# Shaping a nanobody against a DUF2267 protein

The target is a DUF2267 domain-containing protein from Hyphomicrobiales: MEELIARVAAAADIPADQAERAIGLIFAFLRREAPDEVDDMLRQVPGAAEAADRGAADKPKPGGMMGGLMSLMGDGGGLMGLATQLTGIGLGTGEMTTIGKEIFAYARETAGDERVRKVAAAVPGLGQFV

The starting nanobody, numbered sequentially along its chain: QVQLVESGGGLVQAGGSLRLSCAASGYDVDDNSIGWFRQAPGKEREGVAAMPALFRLSLYADSVKGRFTISRDKGKNTVYLQMDSLKPEDTATYYCAALELTDEGLVPTHWGQGTQVTVSS

Modelled complex:
């Protein structure tokens, strides 16, 4: 986990504690959306399950007025809830894109391409990151 | 300055199809979130479909899922709403909107002038 935090912080040019929070939120989200596939991937990354547990303490935001409409728009609302949480800790969309790409690059190195593909297939909207 | 111009509305019989267009200027539809909304007389404006910038997603209201398709043409800087199997309850003014991601969700920041869609029975 320390290596991943350092890589994300460097890639997105953000403080390490902000990187750690972002990683936790993303892992918690992925585990909620695709428990079997994501648990299998996280077992390959030491400390990742604990990071997901810490991220799970920050409950996802349903969103504001437009977010209420997004929850009516179906499954993609979960990813928008994650994006809203990440905005709430000070990240912009460019930083979110960089963080997502770096996390999945690290996951491919540590858990292998097959596990990453299974996660991406189980969670719609992640195609640009894998 | 963001400008959004809707076109393609009109009168169509139930079961028919229409394709709405939203031509954007000052707003790159590939890098930003954009959505379609509609408002029938006496009703609140409601979201119909959206394409968030961050994800490869198309999001739909349950009432239009499977019948409507949102898409974009990056080269023309234009977003489309393909509306199939139209029903009289789809009758409304349709608006294109620029959307911003905030810590409270996606919120509309700019609106087009709207285009009328009327579905006759």
């Amino acid at each position: 986990m320390e290596e991943l935090i350092a890589r994300v912080a460097a890639a997105a040019d953000i403080p390490a504690d902000q990187a750690e929070r972002a990683i936790g939120l993303i892992f918690a989200f992925l585990r909620r959306e695709a428990p079997d596939e994501v648990d299998d991937m996280l077992r390959q990354v030491p400390g990742a399950a604990e990071a997901a547990d810490r991220g799970a303490a920050d409950k996802p935001k349903p969103g504001g007025m437009m977010g209420g409409l997004m929850s009516l728009m179906g499954d993609g609302g979960g990813l928008m809830g994650l994006a809203t949480q990440l905005t709430g800790i000070g990240l912009g969309t460019g930083e979110m894109t960089t963080i997502g790409k770096e996390i999945f690059a690290y996951a491919r190195e540590t858990a292998g391409d097959e596990r990453v593909r299974k996660v991406a297939a189980a969670v719609p909207g992640l195609g640009q990151f894998v | 300055q963001v400008q959004l111009v809707e076109s393609g509305g009109g009168l169509v019989q139930a079961g028919g199809s229409l394709r709405l267009s939203c031509a954007a200027s000052g707003y790159d539809v590939d890098d930003n979130s954009i959505g379609w909304f509609r408002q029938a007389p006496g009703k609140e404006r409601e979201g119909v479909a959206a394409m968030p910038a961050l994800f490869r997603l198309s999001l739909y209201a349950d009432s239009v899922k499977g019948r409507f398709t949102i898409s974009r043409d990056k080269g023309k800087n234009t977003v489309y709403l393909q509306m199939d199997s139209l029903k009289p309850e789809d009758t409304a003014t349709y608006y294109c909107a620029a959307l911003e991601l905030t810590d409270e969700g996606l919120v509309p920041t700019h609106w087009g002038q709207g285009t009328q869609v009327t579905v006759s029975s």

However plausible they seem, all structures and binding effects here are computed predictions, not measurements.

## The CDR2 leucines

Problem: Binder Leu54 rests against target Met96 and Thr97, and its backbone hydrogen-bonds to target Gln128. What does Leu54Ile do?

Solution: Predicted binding is essentially unchanged, and the starting sequence remains the working design. Ile54 keeps only the Met96 contact, which suggests that a similar aliphatic side chain is enough in this setting.

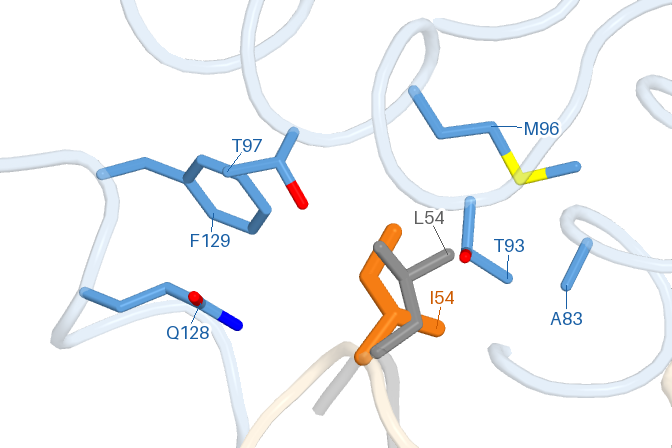
Leu54Ile, with the old side chain gray, the new one orange, and target residues including Met96, Thr97 and Gln128 blue. Here and below, any dashes link polar atoms that lie close in one sampled model; some don't hold up in repeat predictions, and the text doesn't count them.

Problem: Binder Leu57 lies across target Gly76, Leu79, Pro124 and Gly125. How does Leu57Tyr fare?

Solution: The modelled interaction gets weaker, so leucine stays. The mutant cannot be placed reliably on the target. Glycines let a neighbor approach the backbone closely, perhaps leaving little room for a rigid phenol ring.

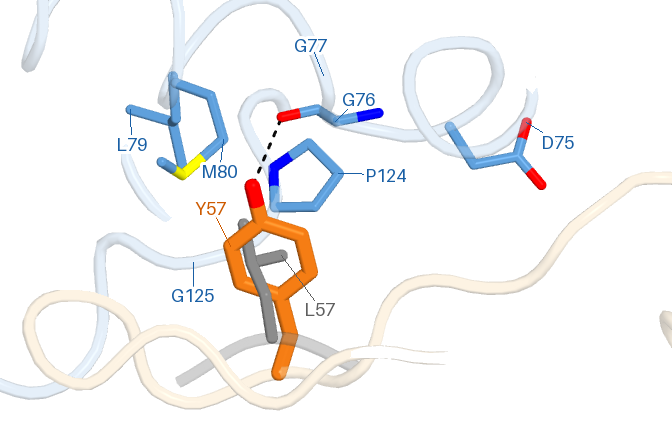
Leu57Tyr beside target Gly76, Leu79, Pro124 and Gly125.

Problem: Binder Leu54 meets target Met96, Thr97 and Gln128, while Gly105 in CDR3 grazes target Gly64 and Thr84. What follows from combining Leu54Tyr and Gly105Asp?

Solution: Predicted binding is sharply reduced, and neither mutation is kept. No dependable bound arrangement emerges. The bulky ring, the new charge or the loss of glycine's flexibility could each be responsible.

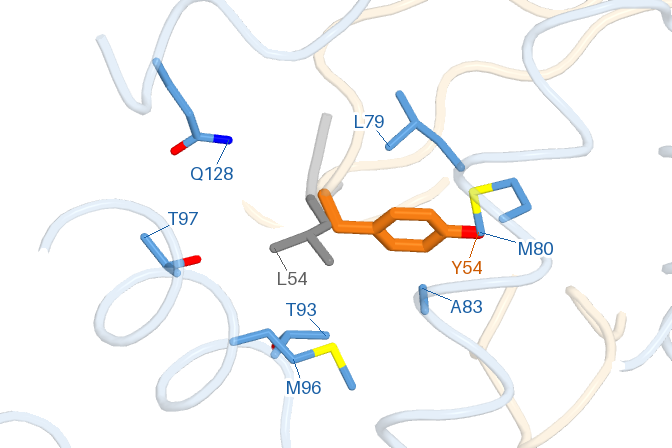
Leu54Tyr, laid onto the earlier design's pose, near target Met96, Thr97 and Gln128.

Problem: Suppose Leu54Phe alone replaces the binder leucine next to target Met96 and Thr97. What would you expect?

Solution: The predicted effect is negative, and Leu54 is retained. The mutant's contacts are uncertain. Since phenylalanine is also hydrophobic, the likely difficulty is size or shape, which may apply to tyrosine too.

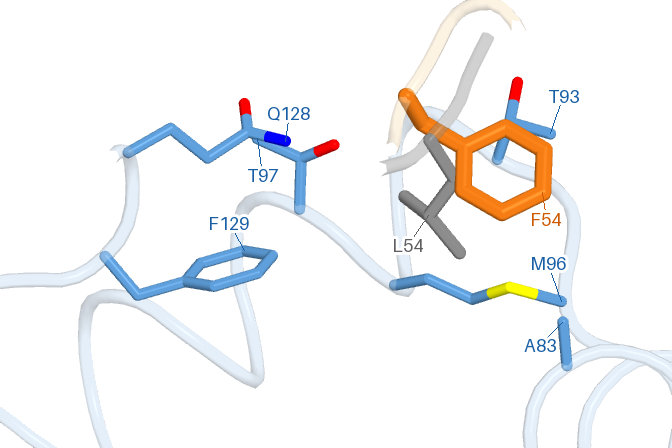
Leu54Phe among target Met96, Thr97, Gln128 and Phe129.

## The CDR3 loop

Problem: Binder Leu99 has no consistent partner on the target, and binder Leu106 leans on target Met80. What happens with Leu99Ile and Leu106Trp together?

Solution: Predicted binding is improved, and this mutant becomes the working design. Ile99 reaches target Leu69. Trp106 sits against target Met80 and Ala83, hydrogen-bonds to the Met80 backbone, and pairs its own backbone with those of target Gly64 and Met66.

The binder's framework joins in, with Phe37 touching target Leu69 and Gly47 hydrogen-bonding to target Gly68 and Ser71, although binder Phe55 loses target Met80. Tryptophan's broad ring and NH donor plausibly suit this site, but either mutation could contribute.

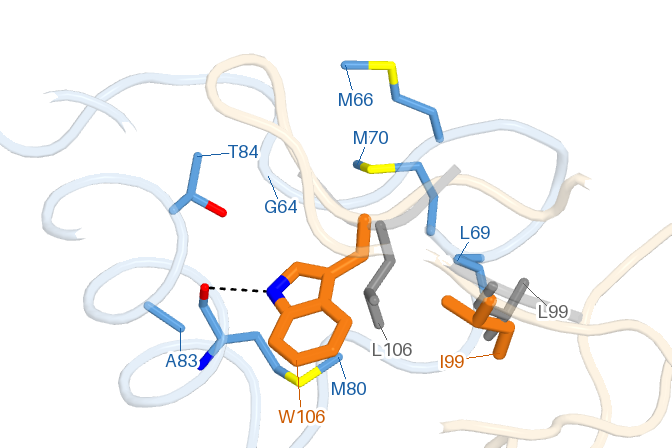
Leu106Trp and Leu99Ile with target Gly64, Met66, Leu69, Met80 and Ala83.

Problem: Binder Leu101 covers target Ala83, Thr84 and Met96, and binder Asp103 touches target Thr87. How do Leu101Arg and Asp103Leu change things?

Solution: The pair is predicted to diminish binding greatly and is dropped. Its position on the target is unresolved. Arginine may be costly to bury in this largely nonpolar patch, though removing the aspartate could matter too.

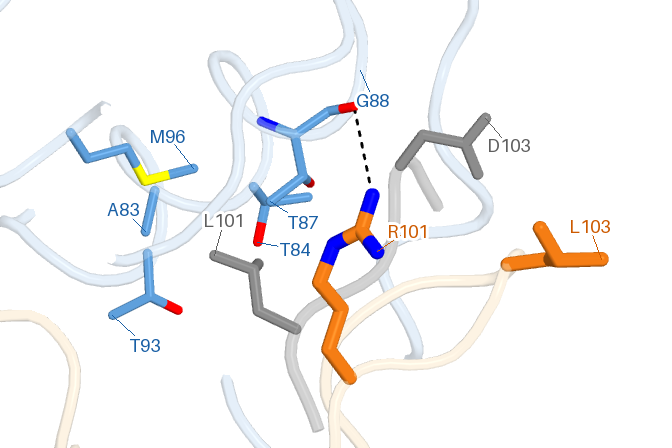
Leu101Arg and Asp103Leu near target Ala83, Thr84, Thr87 and Met96.

Problem: Binder Glu104 only brushes target Met66 and Thr84. What comes of shortening it with Glu104Asp?

Solution: The predicted effect is about neutral, so Glu104 stays. Asp104 skims target Lys61, Gly64 and Met66, while contact with target Thr87 passes from binder Asp103 to binder Leu101 and Thr102. Such a lightly engaged position apparently accepts either acid.

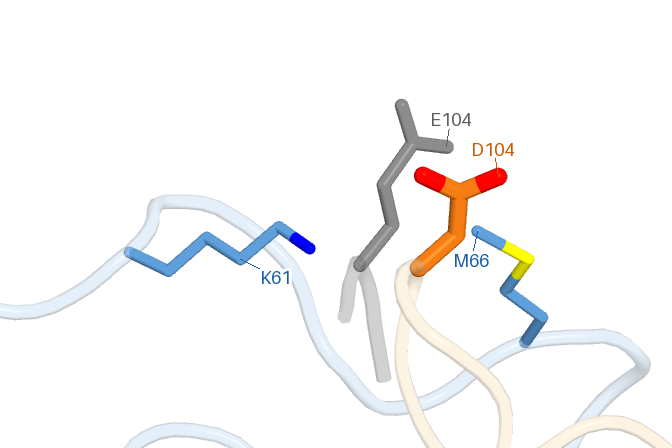
Glu104Asp beside target Lys61 and Met66.

Problem: Binder Ile99 lies against target Leu69. What does Ile99Arg bring?

Solution: The modelled interaction gets much weaker, and the mutation is set aside. There is no trustworthy placement to inspect, but a charged guanidinium group is probably a poor partner for leucine, which cannot replace the water it sheds.

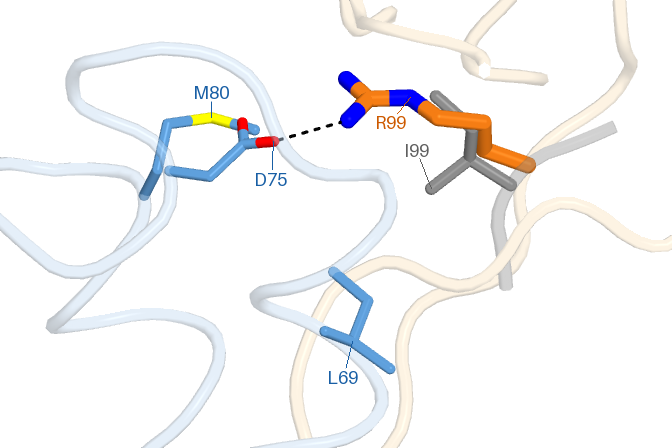
Ile99Arg with target Leu69, Asp75 and Met80.

Problem: Binder Trp106 contacts target Met80 and Ala83 and hydrogen-bonds to the target backbone at Gly64, Met66 and Met80. How does Trp106Met compare?

Solution: Predicted binding is reduced, so tryptophan stays. Met106 preserves the Gly64 and Met66 bonds and touches target Met65 and Met80, but loses Ala83 and the bond to Met80. Neighboring contacts also shift. The indole ring seems to supply something that a flexible hydrophobic chain cannot.

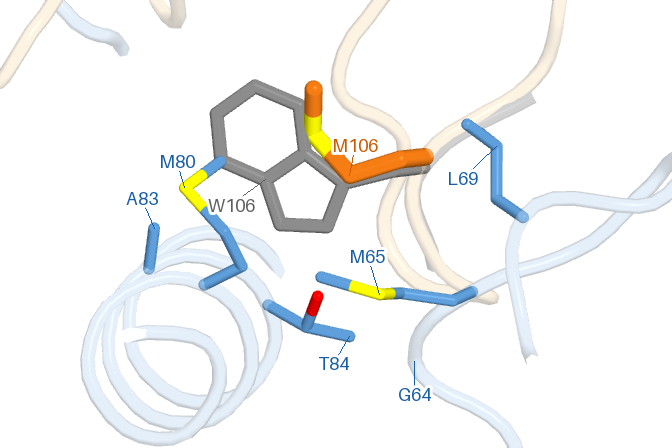
Trp106Met among target Gly64, Met65, Met80 and Ala83.

Problem: Binder Ile99 still faces target Leu69. What is the effect of Ile99Phe?

Solution: This mutation is predicted to boost binding and enters the working design. Phe99 keeps the same partner, binder Phe37 adds target Gly68, and binder Leu101 takes over target Thr87 from binder Asp103. A larger nonpolar face probably fills the space beside Leu69 more fully.

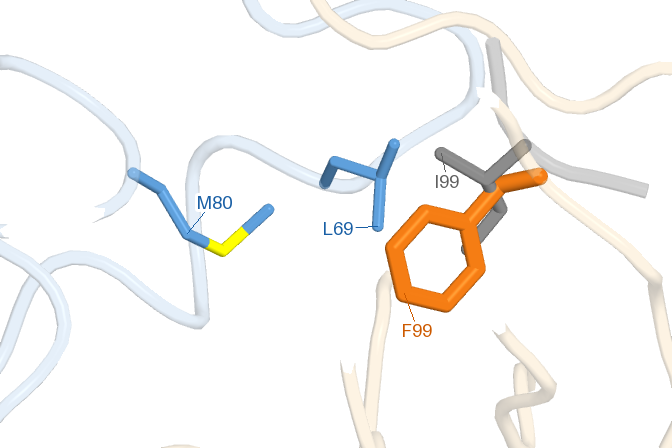
Ile99Phe next to target Leu69 and Met80.

## Around target Met80 and Leu69

Problem: Pro52 in the binder's CDR2 nestles against target Met80. What happens with Pro52Trp?

Solution: The predicted effect is strongly negative, and proline is kept. The mutant finds no well-defined fit. Tryptophan may crowd the target helix, and removing proline may also loosen the loop that presents binder Leu54 and Phe55.

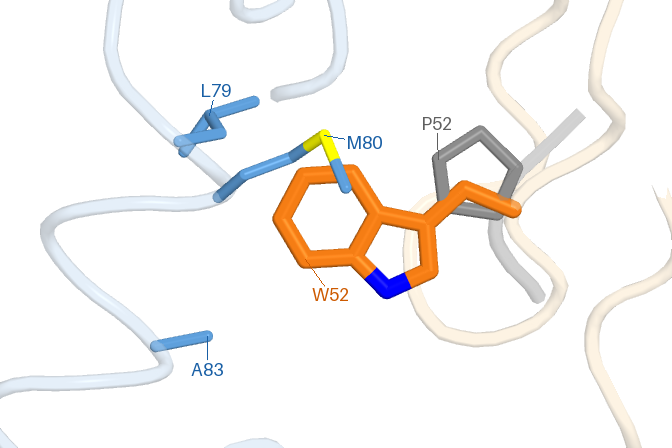
Pro52Trp beside target Leu79, Met80 and Ala83.

Problem: In the working design, Pro52 touches target Met80, and binder Glu104 shares a backbone hydrogen bond with target Gly64. What if Pro52Trp comes with Glu104Gly?

Solution: Predicted binding is again greatly reduced, and both mutations are discarded. The bound geometry remains uncertain. Pro52Trp could account for the loss, so we learn only that glycine at 104 does not rescue it.

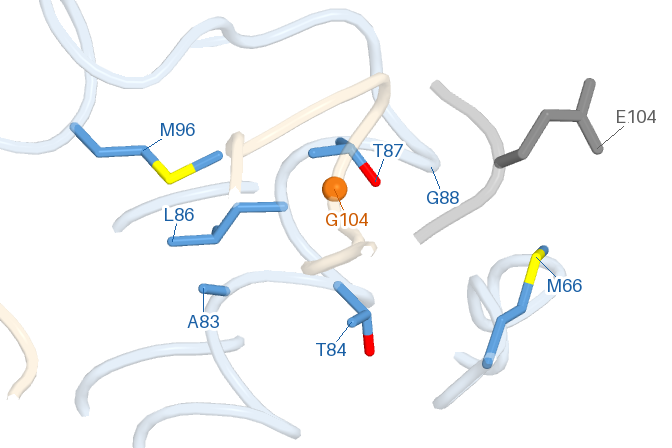
Glu104Gly, laid onto the earlier design's pose, with target Met66, Thr84 and Thr87.

Problem: Binder Phe55 touches target Leu79, Ala83 and Phe129, while binder Trp106 engages target Gly64, Met65, Met66 and Met80. Where do Phe55Tyr and Trp106Asp lead?

Solution: The modelled interaction gets far weaker, leaving the working design as it was. No new contacts can be assigned with confidence. Both mutations bring polar groups to nonpolar surfaces. Trading an indole for a small charged group looks more disruptive, but their effects are not separated.

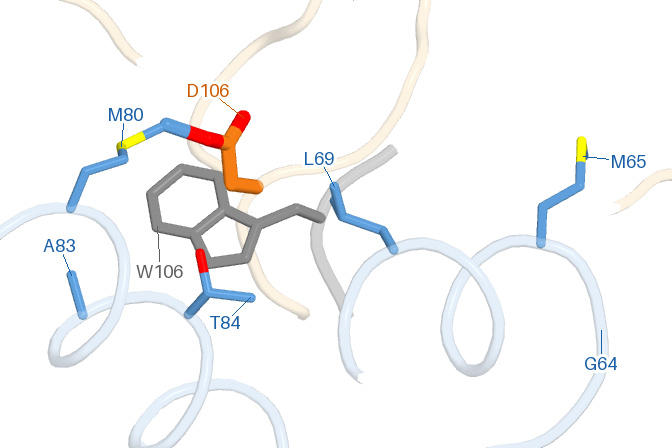
Trp106Asp near target Gly64, Met65, Met80 and Ala83.

Problem: Binder Phe99 presses against target Leu69, and binder Gly105 lightly meets target Gly63, Gly64 and Thr84. What results from Phe99Leu with Gly105Asp?

Solution: Together they are predicted to diminish binding, and neither is adopted. Asp105 contacts target Gly68 and Met70 and hydrogen-bonds to the target backbone at Leu69 and Met70. However, Leu99 hardly reaches Leu69, and the binder's framework loses its links to target Gly68 and Ser71. The new hydrogen bonds apparently do not repay those losses.

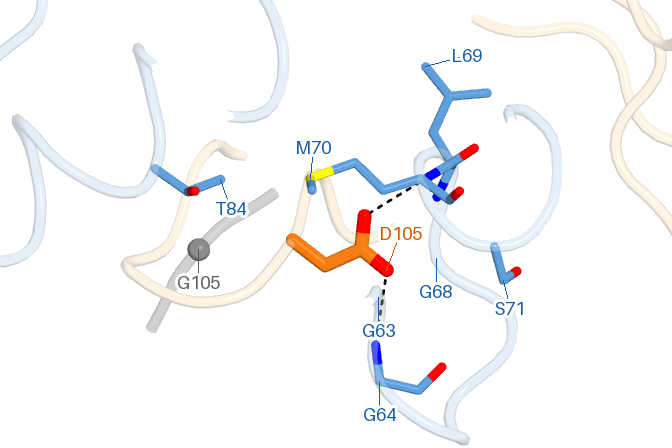
Gly105Asp with target Gly64, Gly68, Leu69 and Met70.

## CDR2 and its edges

Problem: Binder Ala53 makes no lasting contact with the target. What would Ala53Glu do?

Solution: The predicted effect is positive, and Glu53 joins the working design. It only grazes target Thr93, while binder Arg56 gains a backbone hydrogen bond with target Gly125. Glutamate's own contacts do not explain the gain, which may come from a small shift of the loop.

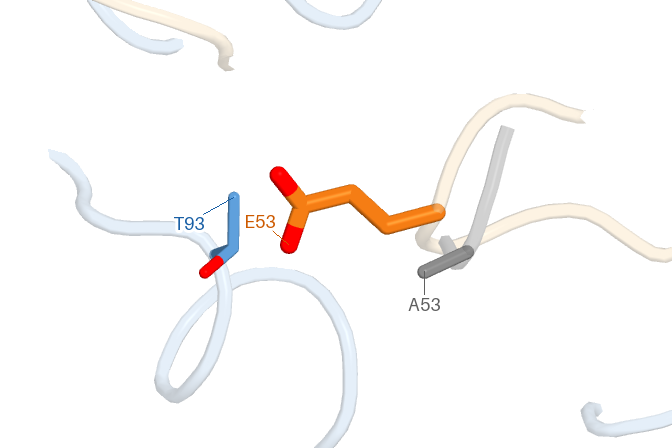
Ala53Glu beside target Thr93.

Problem: Binder Leu54, now next to Glu53, still meets target Met96, Thr97 and Gln128. How does Leu54Ile behave in this working design?

Solution: This time the modelled interaction gets weaker, so leucine remains. Ile54 keeps the Gln128 bond but exchanges Met96 and Thr97 for target Thr93. Binder Phe55 and Arg56 lose their links to target Gly125, and binder Trp106 touches target Thr84 without its former hydrogen bond. Branching close to the backbone, tolerated earlier, may suit the present loop arrangement less well.

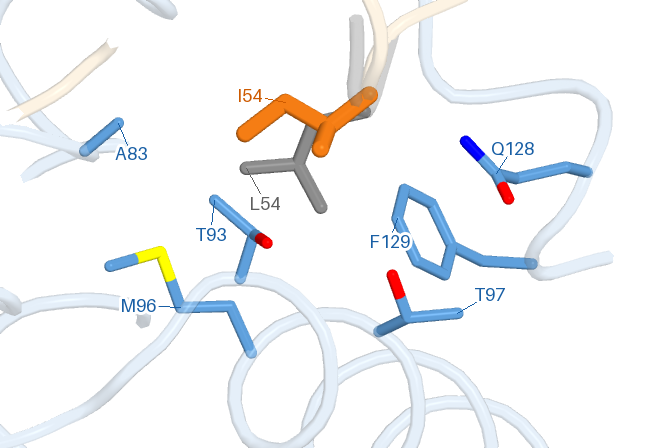
Leu54Ile among target Thr93, Met96, Thr97 and Gln128.

Problem: Binder Ala50 just reaches target Leu72, and binder Glu104 skirts target Lys61, Gly64 and Met66. What do Ala50Met and Glu104Phe do together?

Solution: Predicted binding is reduced, and the pair is left behind. Met50 settles against target Met65 and Met80, Phe104 brushes target Thr84, and binder Glu53 hydrogen-bonds to target Thr93. Meanwhile, CDR3 loses Leu101's contact with target Thr87, Trp106's bond to target Thr84 and Pro108's contact with target Gly67. Added bulk at either position may unsettle that loop.

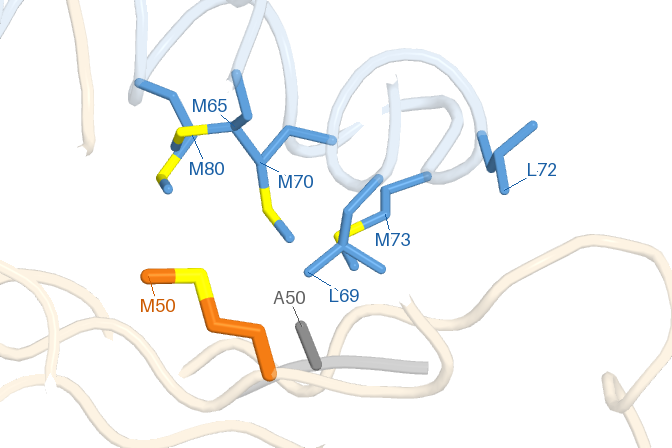
Ala50Met near target Met65, Leu72 and Met80.

Problem: Binder Leu59 spans target Gly76 and Met80. How does Leu59Phe turn out?

Solution: It is predicted to diminish binding severely, and Leu59 stays. Phe59 contacts target Leu79 and Met80. Binder Phe55 gains target Met80 but leaves target Gly125 and Phe129, and binder Arg56 loses its bond to Gly125. The ring may lever CDR2 away from the target's C-terminal segment.

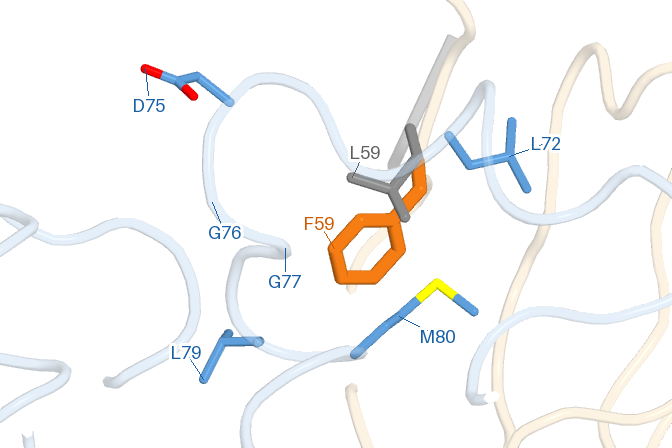
Leu59Phe with target Gly76, Leu79 and Met80.

## The whole interface

The best design overall carries Ala53Glu, Leu99Phe and Leu106Trp: QVQLVESGGGLVQAGGSLRLSCAASGYDVDDNSIGWFRQAPGKEREGVAAMPELFRLSLYADSVKGRFTISRDKGKNTVYLQMDSLKPEDTATYYCAAFELTDEGWVPTHWGQGTQVTVSS

Its predicted binding is greatly improved over the start, with moderate confidence in the modelled interface.

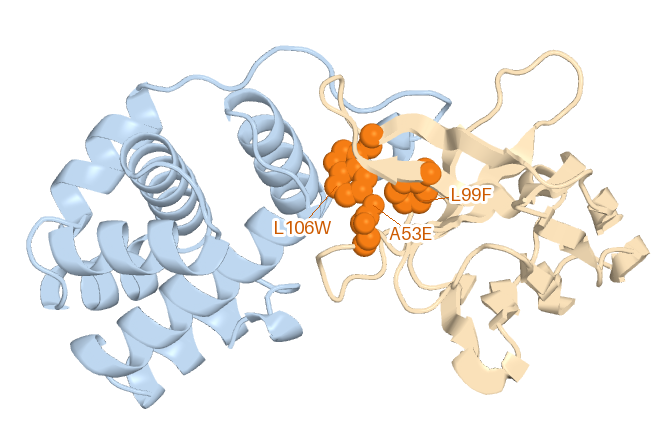
The final complex, with the target pale blue, the binder pale orange, and side chains that differ from the start as orange spheres.

What does this target want from a binder? In CDR3, the predictions favor tryptophan at 106, covering target Met65, Met80 and Ala83 while making hydrogen bonds, and phenylalanine at 99 against target Leu69. Binder Leu101 supplies nonpolar contact around target Ala83 and Met96. Binder Val107 and Pro108, with framework Phe37 and Gly47, hold the target's glycine-rich loop and adjoining helix, and framework Lys65 forms a salt bridge with target Asp75.

In CDR2, the predictions favor keeping the existing shapes: compact proline at 52, leucines at 54, 57 and 59, and Phe55 against target Leu79 and Phe129. Glutamate suits the peripheral position 53, where it accompanies a backbone bond between binder Arg56 and target Gly125.

They disfavor aromatic replacements at binder positions 52, 54, 57 and 59, arginine at 99, and methionine at 106. Charges at 101 and 106 are suspect too, although they appear only alongside other mutations. Overall, the predictions favor added hydrophobic bulk at 99 and 106, with CDR2 kept close against the target's C-terminal segment.